# A nanobody interface with a DUF7793 domain

A loop phenylalanine, flanked by a largely nonpolar helix, marked the site studied on a DUF7793 domain-containing protein from Brumimicrobium. All structures and effects described here were predicted, and none came from binding measurements.

Target sequence: MKNKVEFDSPVAHIIKDERGFFLFTLKDTTSVYDLEETRQQFDFFINNSNGKPYKVLMDATGSFTFPTEEAFEYFFEHNKEVNKTAIVVTSLPMQLLMGHMLKHERTTNTKLFKSRDEAVEWLTSSLL

Starting nanobody: QVQLVESGGGLVQPGGSLRLSCAASRSIDSFYVVGWYRQAPGKERESVASHGMDGSTAYADSVKGRFTISRDNAKNTVYLQMNSLKPEDTAVYYCTTATRRTPKLSWGQGTQVTVSS

The two are predicted to dock like this:
Amino acid sequence: MKNKVEFDSPVAHIIKDERGFFLFTLKDTTSVYDLEETRQQFDFFINNSNGKPYKVLMDATGSFTFPTEEAFEYFFEHNKEVNKTAIVVTSLPMQLLMGHMLKHERTTNTKLFKSRDEAVEWLTSSLL
Amino acid sequence: QVQLVESGGGLVQPGGSLRLSCAASRSIDSFYVVGWYRQAPGKERESVASHGMDGSTAYADSVKGRFTISRDNAKNTVYLQMNSLKPEDTAVYYCTTATRRTPKLSWGQGTQVTVSS
Repeated sequence: MKNKVEFDSPVAHIIKDERGFFLFTLKDTTSVYDLEETRQQFDFFINNSNGKPYKVLMDATGSFTFPTEEAFEYFFEHNKEVNKTAIVVTSLPMQLLMGHMLKHERTTNTKLFKSRDEAVEWLTSSLL
Repeated sequence: QVQLVESGGGLVQPGGSLRLSCAASRSIDSFYVVGWYRQAPGKERESVASHGMDGSTAYADSVKGRFTISRDNAKNTVYLQMNSLKPEDTAVYYCTTATRRTPKLSWGQGTQVTVSS
């Protein structure tokens, strides 16, 4: 078996994608997406990025689970400007919720997309 | 966990109106979002309308100007006013919500809306 860079929890499955980003699949789960889960995800990104800026594609299209307020706060405090996160959501309530949280934090390195293709384009773009 | 019960569905002629209600088992003032989905036979479930905790609303293009989502916190109820109904609005309509204590969308059992002459 190859050495595999993988994070698997009740909430998320994360792997390195050959296109140069972490592929984060958000699970539809009864488990709470809390602060401890979020800290473990960030530890995973940091420990597997070799000190370089990293990119995350969060595919949330198959899930109706979202982070607690404390987990959102941790994300925004620890998501450094050099790192990019694209979040794909297609449902109207999730778009409203996530859109509100992103605007409230005024972040530019985390964006919401309705399409996976658009998200990948943004993540792999040299435009920074 | 929150329990959701939809009501108000029925048979109506094209051009008619219906008001759907969704009763929640706990106070809806703790809800992050509320919304309505629908599923027509042989089709995927689609989001129709949503109301966020900041008062924002969103609607599917197919229902804009005809449907209005609202909430009554005192009655723990979410409403969908459906006007100018068309046969393509025929579907099972589901209420959905998420709360601060349970940050996950919950679903009701659905109520049937049939628009037919």

Residues were numbered sequentially along each chain, not by an antibody scheme. On the target, that phenylalanine was Phe66, its loop included Phe64 to Thr68, and the helix included Leu92 to Met101. All substitutions were in the nanobody, whose binding loops are CDR1 to CDR3. Each design was built from and compared with the working design, the best up to that point.

## CDR3 and the target's loop phenylalanines

Design 1 combined p.Ala98Phe and p.Leu105Trp in CDR3. Ala98 had touched target Phe66, while Leu105 had packed on target Phe64, Pro93 and Met94 and shared a backbone hydrogen bond with Phe64. Predicted affinity was much higher, and this became the working design. Both new side chains kept their predecessors' partners and reached target Leu97. Binder Tyr32 and Pro103 lost contact with target Phe66, whereas binder Arg100 gained it and hydrogen-bonded to the target backbone at Pro67 and Thr68. The larger rings probably filled the space between loop and helix, although their contributions were not separated.

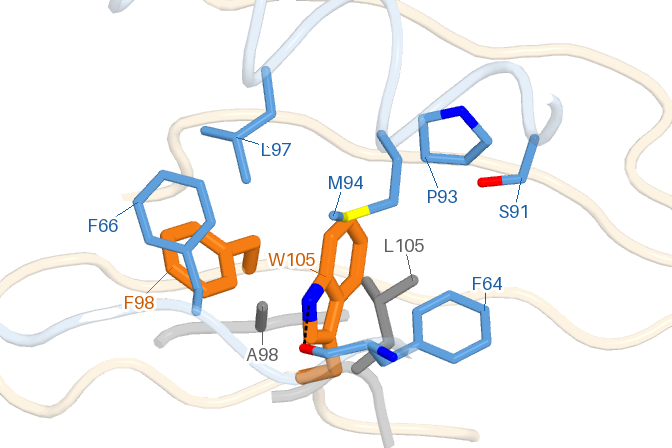
Substitutions p.Ala98Phe and p.Leu105Trp, with old side chains gray, new ones orange, and target residues including Phe64, Phe66 and Leu97 blue. These views use one predicted model apiece and draw its polar contacts as dashes; the text follows the consensus of the predictions, so the two can differ.

## The helix face and the loop edge

Design 2 placed p.Ser50Thr and p.Gly52Leu in CDR2, where Ser50 had rested on target Leu92, Pro93 and Leu96, and Gly52 had grazed Leu96. Predicted affinity was about the same, and neither was retained. Leu52 met target Leu96 and His100, and binder Asp54 hydrogen-bonded to that histidine. However, Thr50 lost target Leu92 and binder Tyr37 lost target Ser91, so gains and losses may have cancelled.

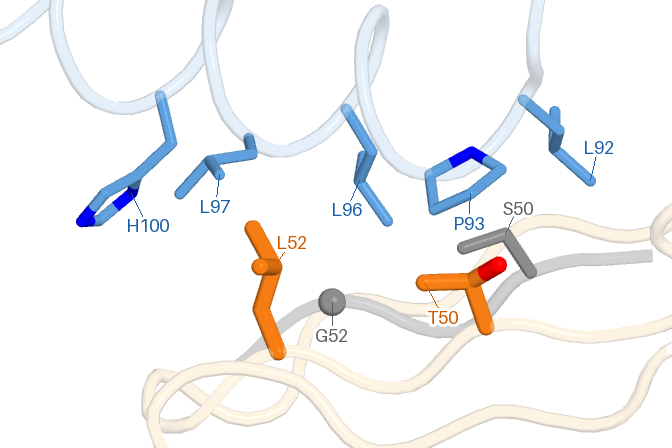
Substitutions p.Ser50Thr and p.Gly52Leu beside target Leu92, Pro93, Leu96 and His100.

Design 3 carried p.Ile28Leu, p.Pro103Arg and p.Trp105Phe. Ile28 in CDR1 had lacked a steady partner, Pro103 had touched target Thr68, and Trp105 had covered target Phe64, Pro93, Met94 and Leu97. The set gave lower predicted affinity and was dropped. Arg103 reached target Phe66, Glu69 and the Pro67 backbone, but binder Arg100 lost its Phe66 contact and backbone bonds. Phe105 kept the packing partners without tryptophan's hydrogen bond to the Phe64 backbone. Either the smaller ring or competition between the arginines could have been responsible.

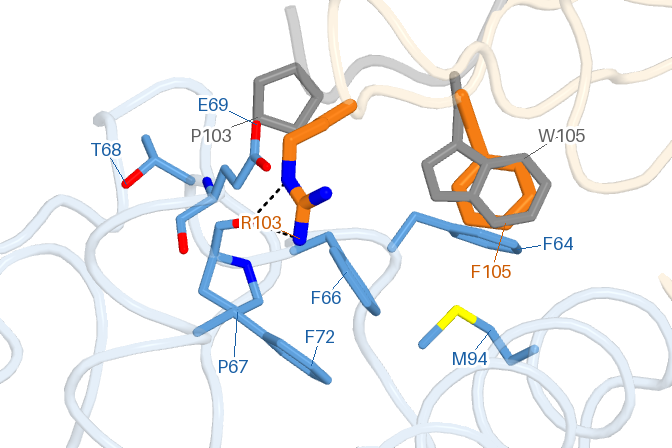
Substitutions p.Trp105Phe and p.Pro103Arg with target Phe64, Phe66, Pro67, Thr68 and Glu69.

In design 4, p.Tyr32Leu replaced a CDR1 ring lying on target Leu97, His100 and Met101, and p.Met53Ser replaced a CDR2 residue without stable contacts. Predicted affinity was essentially unchanged, and the working design stood. Leu32 kept target Leu97 and His100, and binder Val33 gained Leu97, suggesting that the ring was dispensable.

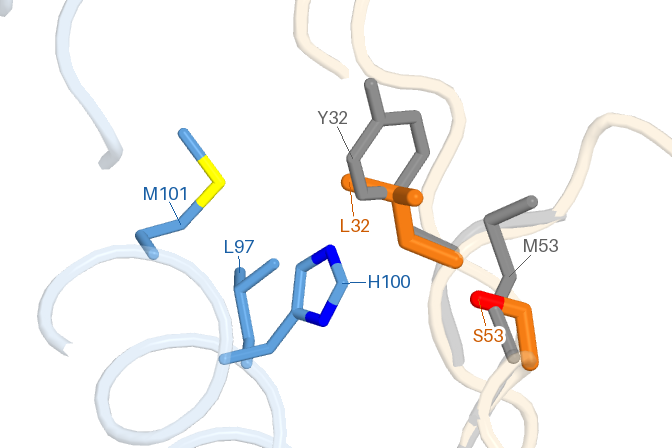
Substitutions p.Tyr32Leu and p.Met53Ser with target Leu97, His100 and Met101.

Design 5 introduced p.Ser50Ile, p.Arg100Val and p.Pro103Tyr. Ser50 had faced the start of the target helix, and Pro103 had touched target Thr68. Arg100 had contacted target Phe66, Glu69 and Met101 and bonded to the loop backbone. Much lower predicted affinity ruled the combination out. No reliable pose emerged, so crowding at position 50 and loss of the arginine's bonds remained conjectures.

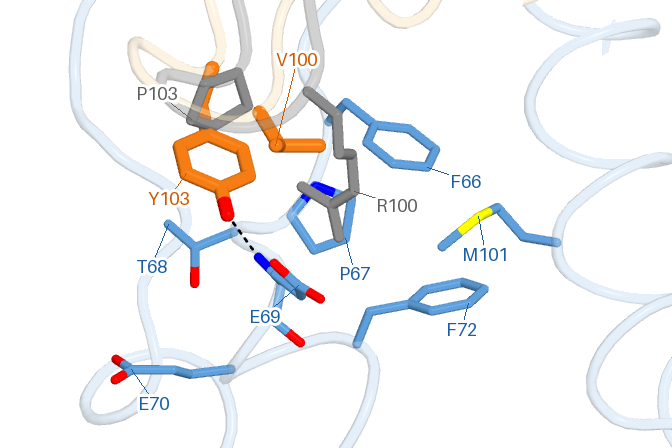
Substitutions p.Pro103Tyr and p.Arg100Val with target Phe66, Pro67, Thr68, Glu69 and Met101.

Design 6 comprised p.Tyr32Leu, p.Thr57Ser and p.Pro103Phe. Tyr32 had lain on target Leu97, His100 and Met101, Thr57 in CDR2 had brushed target Leu96, and Pro103 had reached only target Thr68. Predicted affinity was higher, and all three entered the working design. Phe103 spread over target Phe66, Pro67, Thr68, Glu69, Phe72 and Met101, and binder Phe98 also gained Met101. Leu32 kept target Leu97 and His100, while Ser57 had no steady partner. Binder Ala58 left the helix, and binder Arg100 left target Phe66. The new ring's bridge between loop and helix was the likeliest benefit, though it was not tested alone.

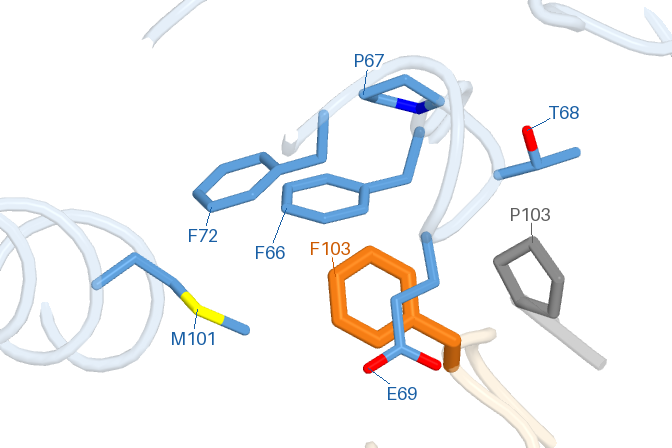
Substitution p.Pro103Phe among target Phe66, Pro67, Thr68, Glu69, Phe72 and Met101.

## The CDR2 and CDR3 flanks

Design 7 paired p.Ser50Thr, at the serine against target Leu92, Pro93 and Leu96, with p.Ser57Thr, at a serine without lasting contacts. The pair had lower predicted affinity and was discarded. Both threonines had the same contacts as the serines, leaving the decline unexplained.

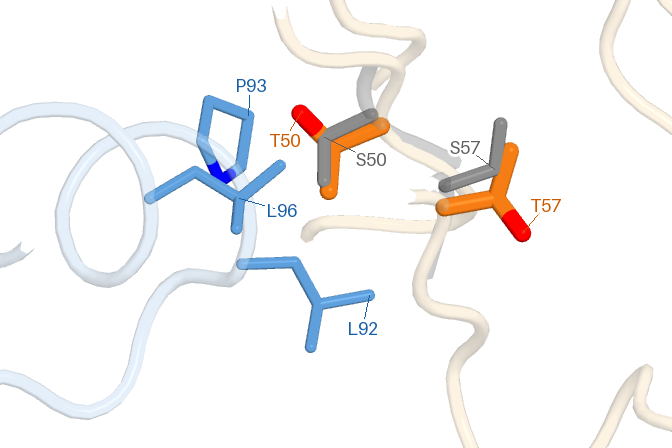
Substitutions p.Ser50Thr and p.Ser57Thr with target Leu92, Pro93 and Leu96.

Design 8 contained p.Phe103Pro and p.Lys104Arg. Phe103 had spanned the target loop, Phe72 and Met101, whereas Lys104 had no steady partner. Predicted affinity came out lower, so neither was kept. Pro103 touched only target Thr68, Arg104 engaged nothing consistently, and binder Phe98 lost target Met101. Removing the ring plausibly cost more than binder Ala58 and Arg100 recovered by regaining their earlier packing.

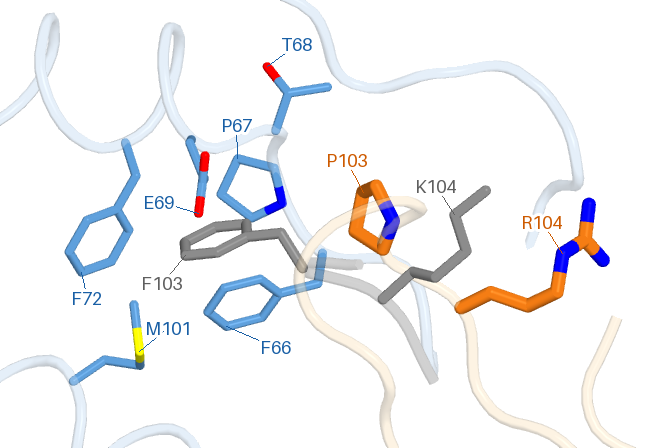
Substitutions p.Phe103Pro and p.Lys104Arg with target Phe66, Thr68, Phe72 and Met101.

In design 9, p.Ser50Leu altered the serine on target Leu92, Pro93 and Leu96, and p.Arg100His altered an arginine that by then only skimmed target Glu69, His100 and Met101. The design was set aside with far lower predicted affinity. It could not be placed confidently on the target. As in design 5, bulk at position 50 was a possible cause, but position 100 had changed too.

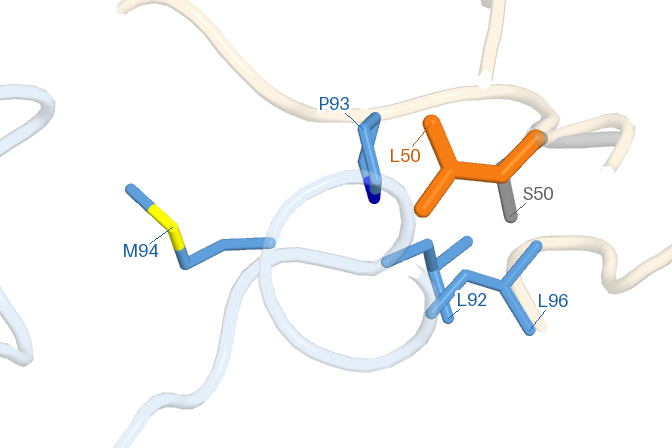
Substitution p.Ser50Leu, laid onto the earlier design's pose, beside target Leu92, Pro93, Met94 and Leu96.

Design 10 joined p.Ser50Thr, p.Gly52Leu and p.Ser57Thr. Ser50 had packed on the target helix, Gly52 had grazed target Leu96, and Ser57 had no stable contact. Predicted affinity was much lower, and none was adopted. Thr50 lost target Leu92, Leu52 met target His100, and the binder's framework residues Tyr37 and Ser47 stopped packing on target Ser91. Comparison with design 7 implicated Leu52 in the added penalty, perhaps because it shifted the nanobody on the helix.

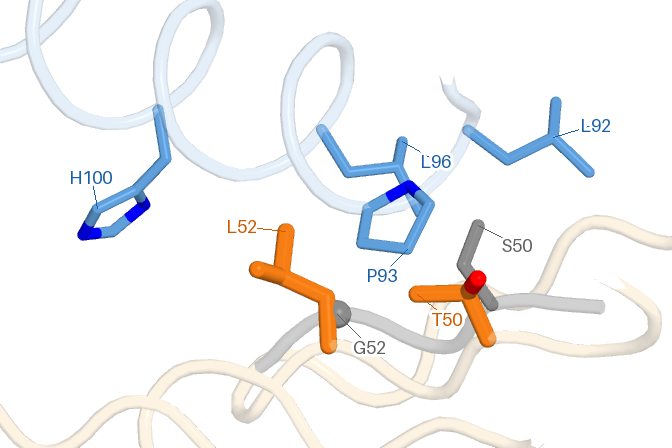
Substitutions p.Ser50Thr and p.Gly52Leu facing target Leu92, Pro93, Leu96 and His100.

Design 11 combined p.Ser50Thr and p.Gly52Leu, at the same helix-facing residues, with p.Ile28Leu, at a residue lacking steady contacts. It was rejected for much lower predicted affinity. Leu52 reached target Leu96 and His100, but Thr50 lost target Leu92 and binder Val33 lost target Leu96. The CDR2 pair had been neutral in design 2, so its cost apparently depended on the surrounding sequence.

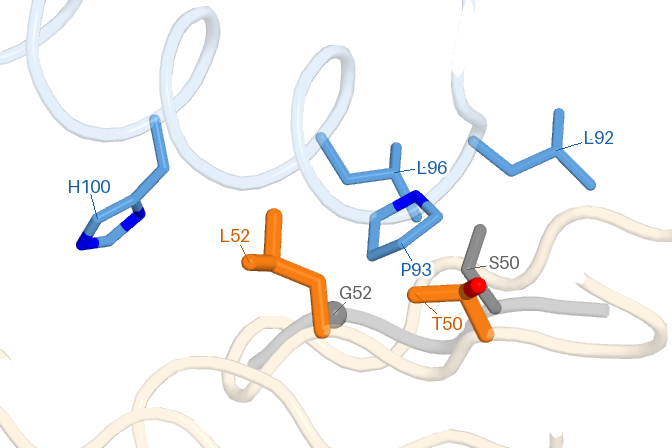
Substitutions p.Ser50Thr and p.Gly52Leu alongside target Leu92, Pro93, Leu96 and His100.

## CDR1 and CDR2 along the helix

Design 12 altered CDR1 through p.Leu32Val and p.Val33Arg. Leu32 had touched target Leu97 and His100, and Val33 had sat on target Pro93, Leu96 and Leu97. Far lower predicted affinity left the working design in place. No dependable pose was available, but a long, charged arginine would probably have suited that nonpolar patch poorly. Shortening residue 32 may also have mattered.

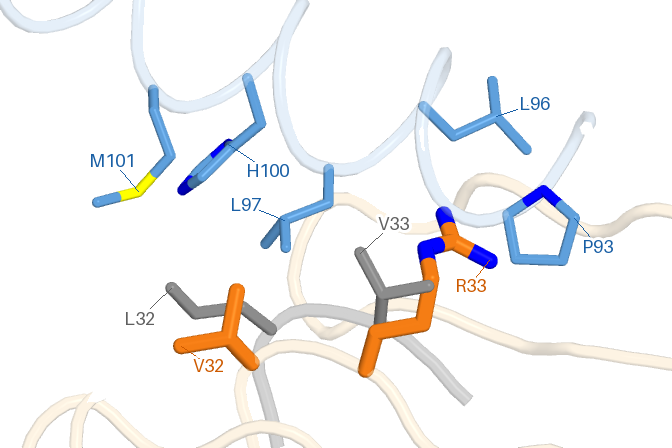
Substitutions p.Val33Arg and p.Leu32Val with target Pro93, Leu96, Leu97 and His100.

Design 13 brought together p.Asp29Ser, p.Ser50Thr and p.Gly52Leu. Asp29 in CDR1 had no regular partner, Ser50 had rested on the target helix, and Gly52 had scarcely reached it. Predicted affinity was much lower, and the set was dropped. Leu52 met target Leu96 and His100, and binder Trp105 regained its bond to the target Phe64 backbone. Yet Thr50 lost target Leu92, binder Val33 lost target Leu96, and framework packing on target Ser91 disappeared, again suggesting a disturbed fit.

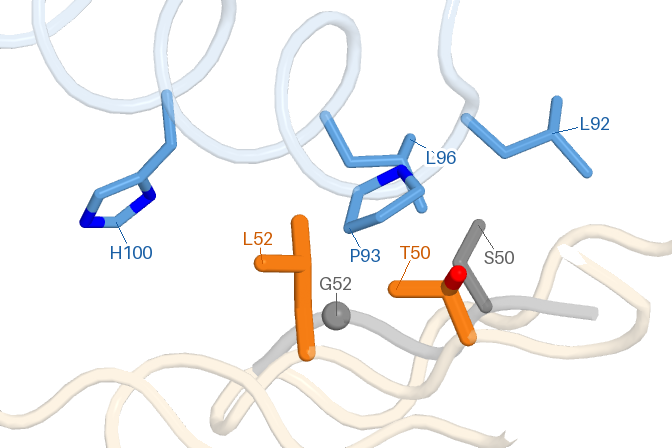
Substitutions p.Ser50Thr and p.Gly52Leu near target Leu92, Pro93, Leu96 and His100.

## The CDR2 rim and the aromatic centre

Design 14 carried p.Ser56Asp and p.Phe103Pro. Ser56 in CDR2 had brushed target Leu96, and Phe103 had covered the target loop, Phe72 and Met101. No clear change in predicted affinity followed, and neither was retained. Pro103 kept only target Thr68 and Asp56 remained marginal, but binder Asp54 gained packing and a hydrogen bond with target His100. That gain, absent from design 8, may have offset the missing ring.

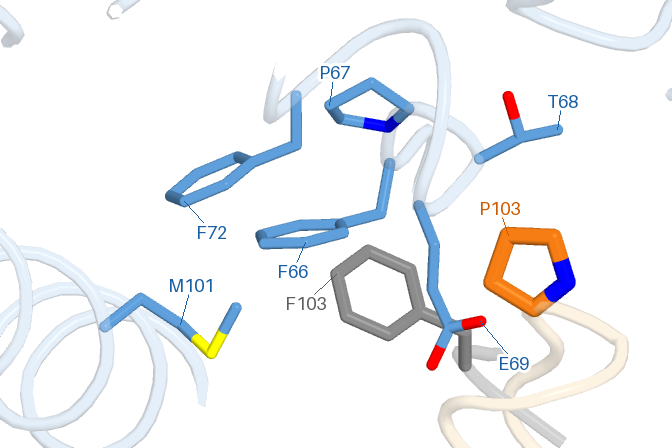
Substitution p.Phe103Pro with target Phe66, Thr68, Phe72 and Met101.

Design 15 consisted of p.Asp29Ser, p.Ser50Thr and p.Ser57Thr. Of the old residues, only Ser50 had steady contacts, with target Leu92, Pro93 and Leu96. Predicted affinity was lower, and the working design stayed. Thr50 kept those partners, so the contacts offered no explanation. The resemblance to design 7 suggested that position 29 mattered little.

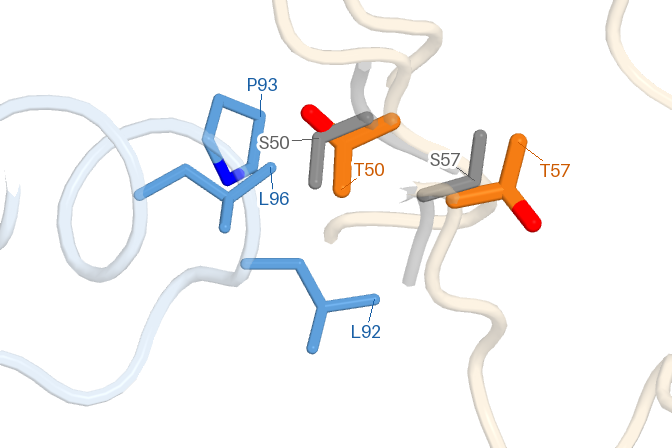
Substitutions p.Ser50Thr and p.Ser57Thr shown with target Leu92, Pro93 and Leu96.

In design 16, p.Phe103Arg replaced the ring spanning the target loop, Phe72 and Met101, and p.Trp105Phe replaced the one on target Phe64, Pro93, Met94 and Leu97. Together they gave much lower predicted affinity and were discarded. Arg103 bonded to the target Pro67 backbone but missed Phe72 and Met101, and binder Phe98 also lost Met101. Phe105 kept the same partners with a smaller ring. Reduced nonpolar coverage was a likely cause, though neither substitution was isolated.

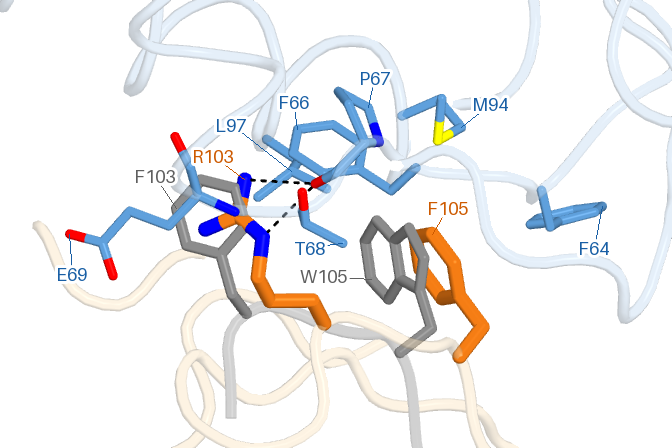
Substitutions p.Phe103Arg and p.Trp105Phe with target Phe64, Phe66, Pro67, Met94 and Leu97.

Design 17 introduced p.Leu32Phe, p.Ser56Tyr and p.Phe98Asp. Leu32 had contacted target Leu97 and His100, Ser56 had grazed target Leu96, and Phe98 had lain among target Phe66, Leu97 and Met101. Predicted affinity was far lower, and none was kept. The pose was too uncertain to assign contacts. Burying a charge at position 98 was a plausible cause, although the added rings could have contributed.

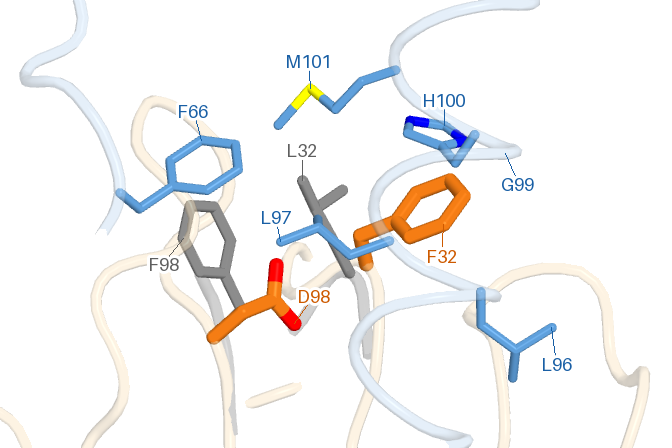
Substitutions p.Phe98Asp and p.Leu32Phe, laid onto the earlier design's pose, with target Phe66, Leu97, His100 and Met101.

## The whole interface

Design 6 was the best overall, carrying p.Tyr32Leu, p.Thr57Ser, p.Ala98Phe, p.Pro103Phe and p.Leu105Trp. Its predicted affinity was much higher than that of the starting nanobody, and its interface was modelled with moderate confidence.

Final nanobody: QVQLVESGGGLVQPGGSLRLSCAASRSIDSFLVVGWYRQAPGKERESVASHGMDGSSAYADSVKGRFTISRDNAKNTVYLQMNSLKPEDTAVYYCTTFTRRTFKWSWGQGTQVTVSS

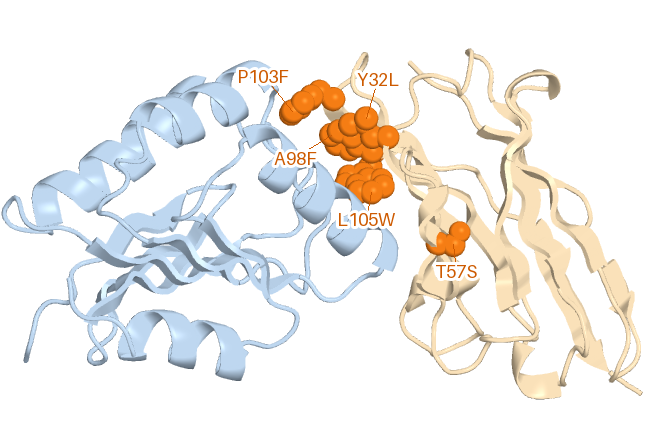
The final complex, with the target pale blue, the nanobody pale orange, and side chains that differ from the start as orange spheres.

The predictions favored large CDR3 aromatics between the target's loop and helix: Phe98 on target Phe66, Leu97 and Met101, and Trp105 on target Phe64, Pro93, Met94 and Leu97. Binder Phe103 extended this cover to target Phe72, although proline there was tolerated alongside binder Asp56. Along the helix, they favored leucine or tyrosine at binder position 32, a compact nonpolar Val33, and small residues at Ser50 and Gly52. Framework Tyr37, Ser47 and Trp107 supported the interface but were never varied.

The predictions generally disfavored designs that enlarged binder position 50, especially together with position 52, or that paired Arg103 with Phe105. They also argued against designs that put a charge at position 33 or 98, where the target offered nonpolar partners.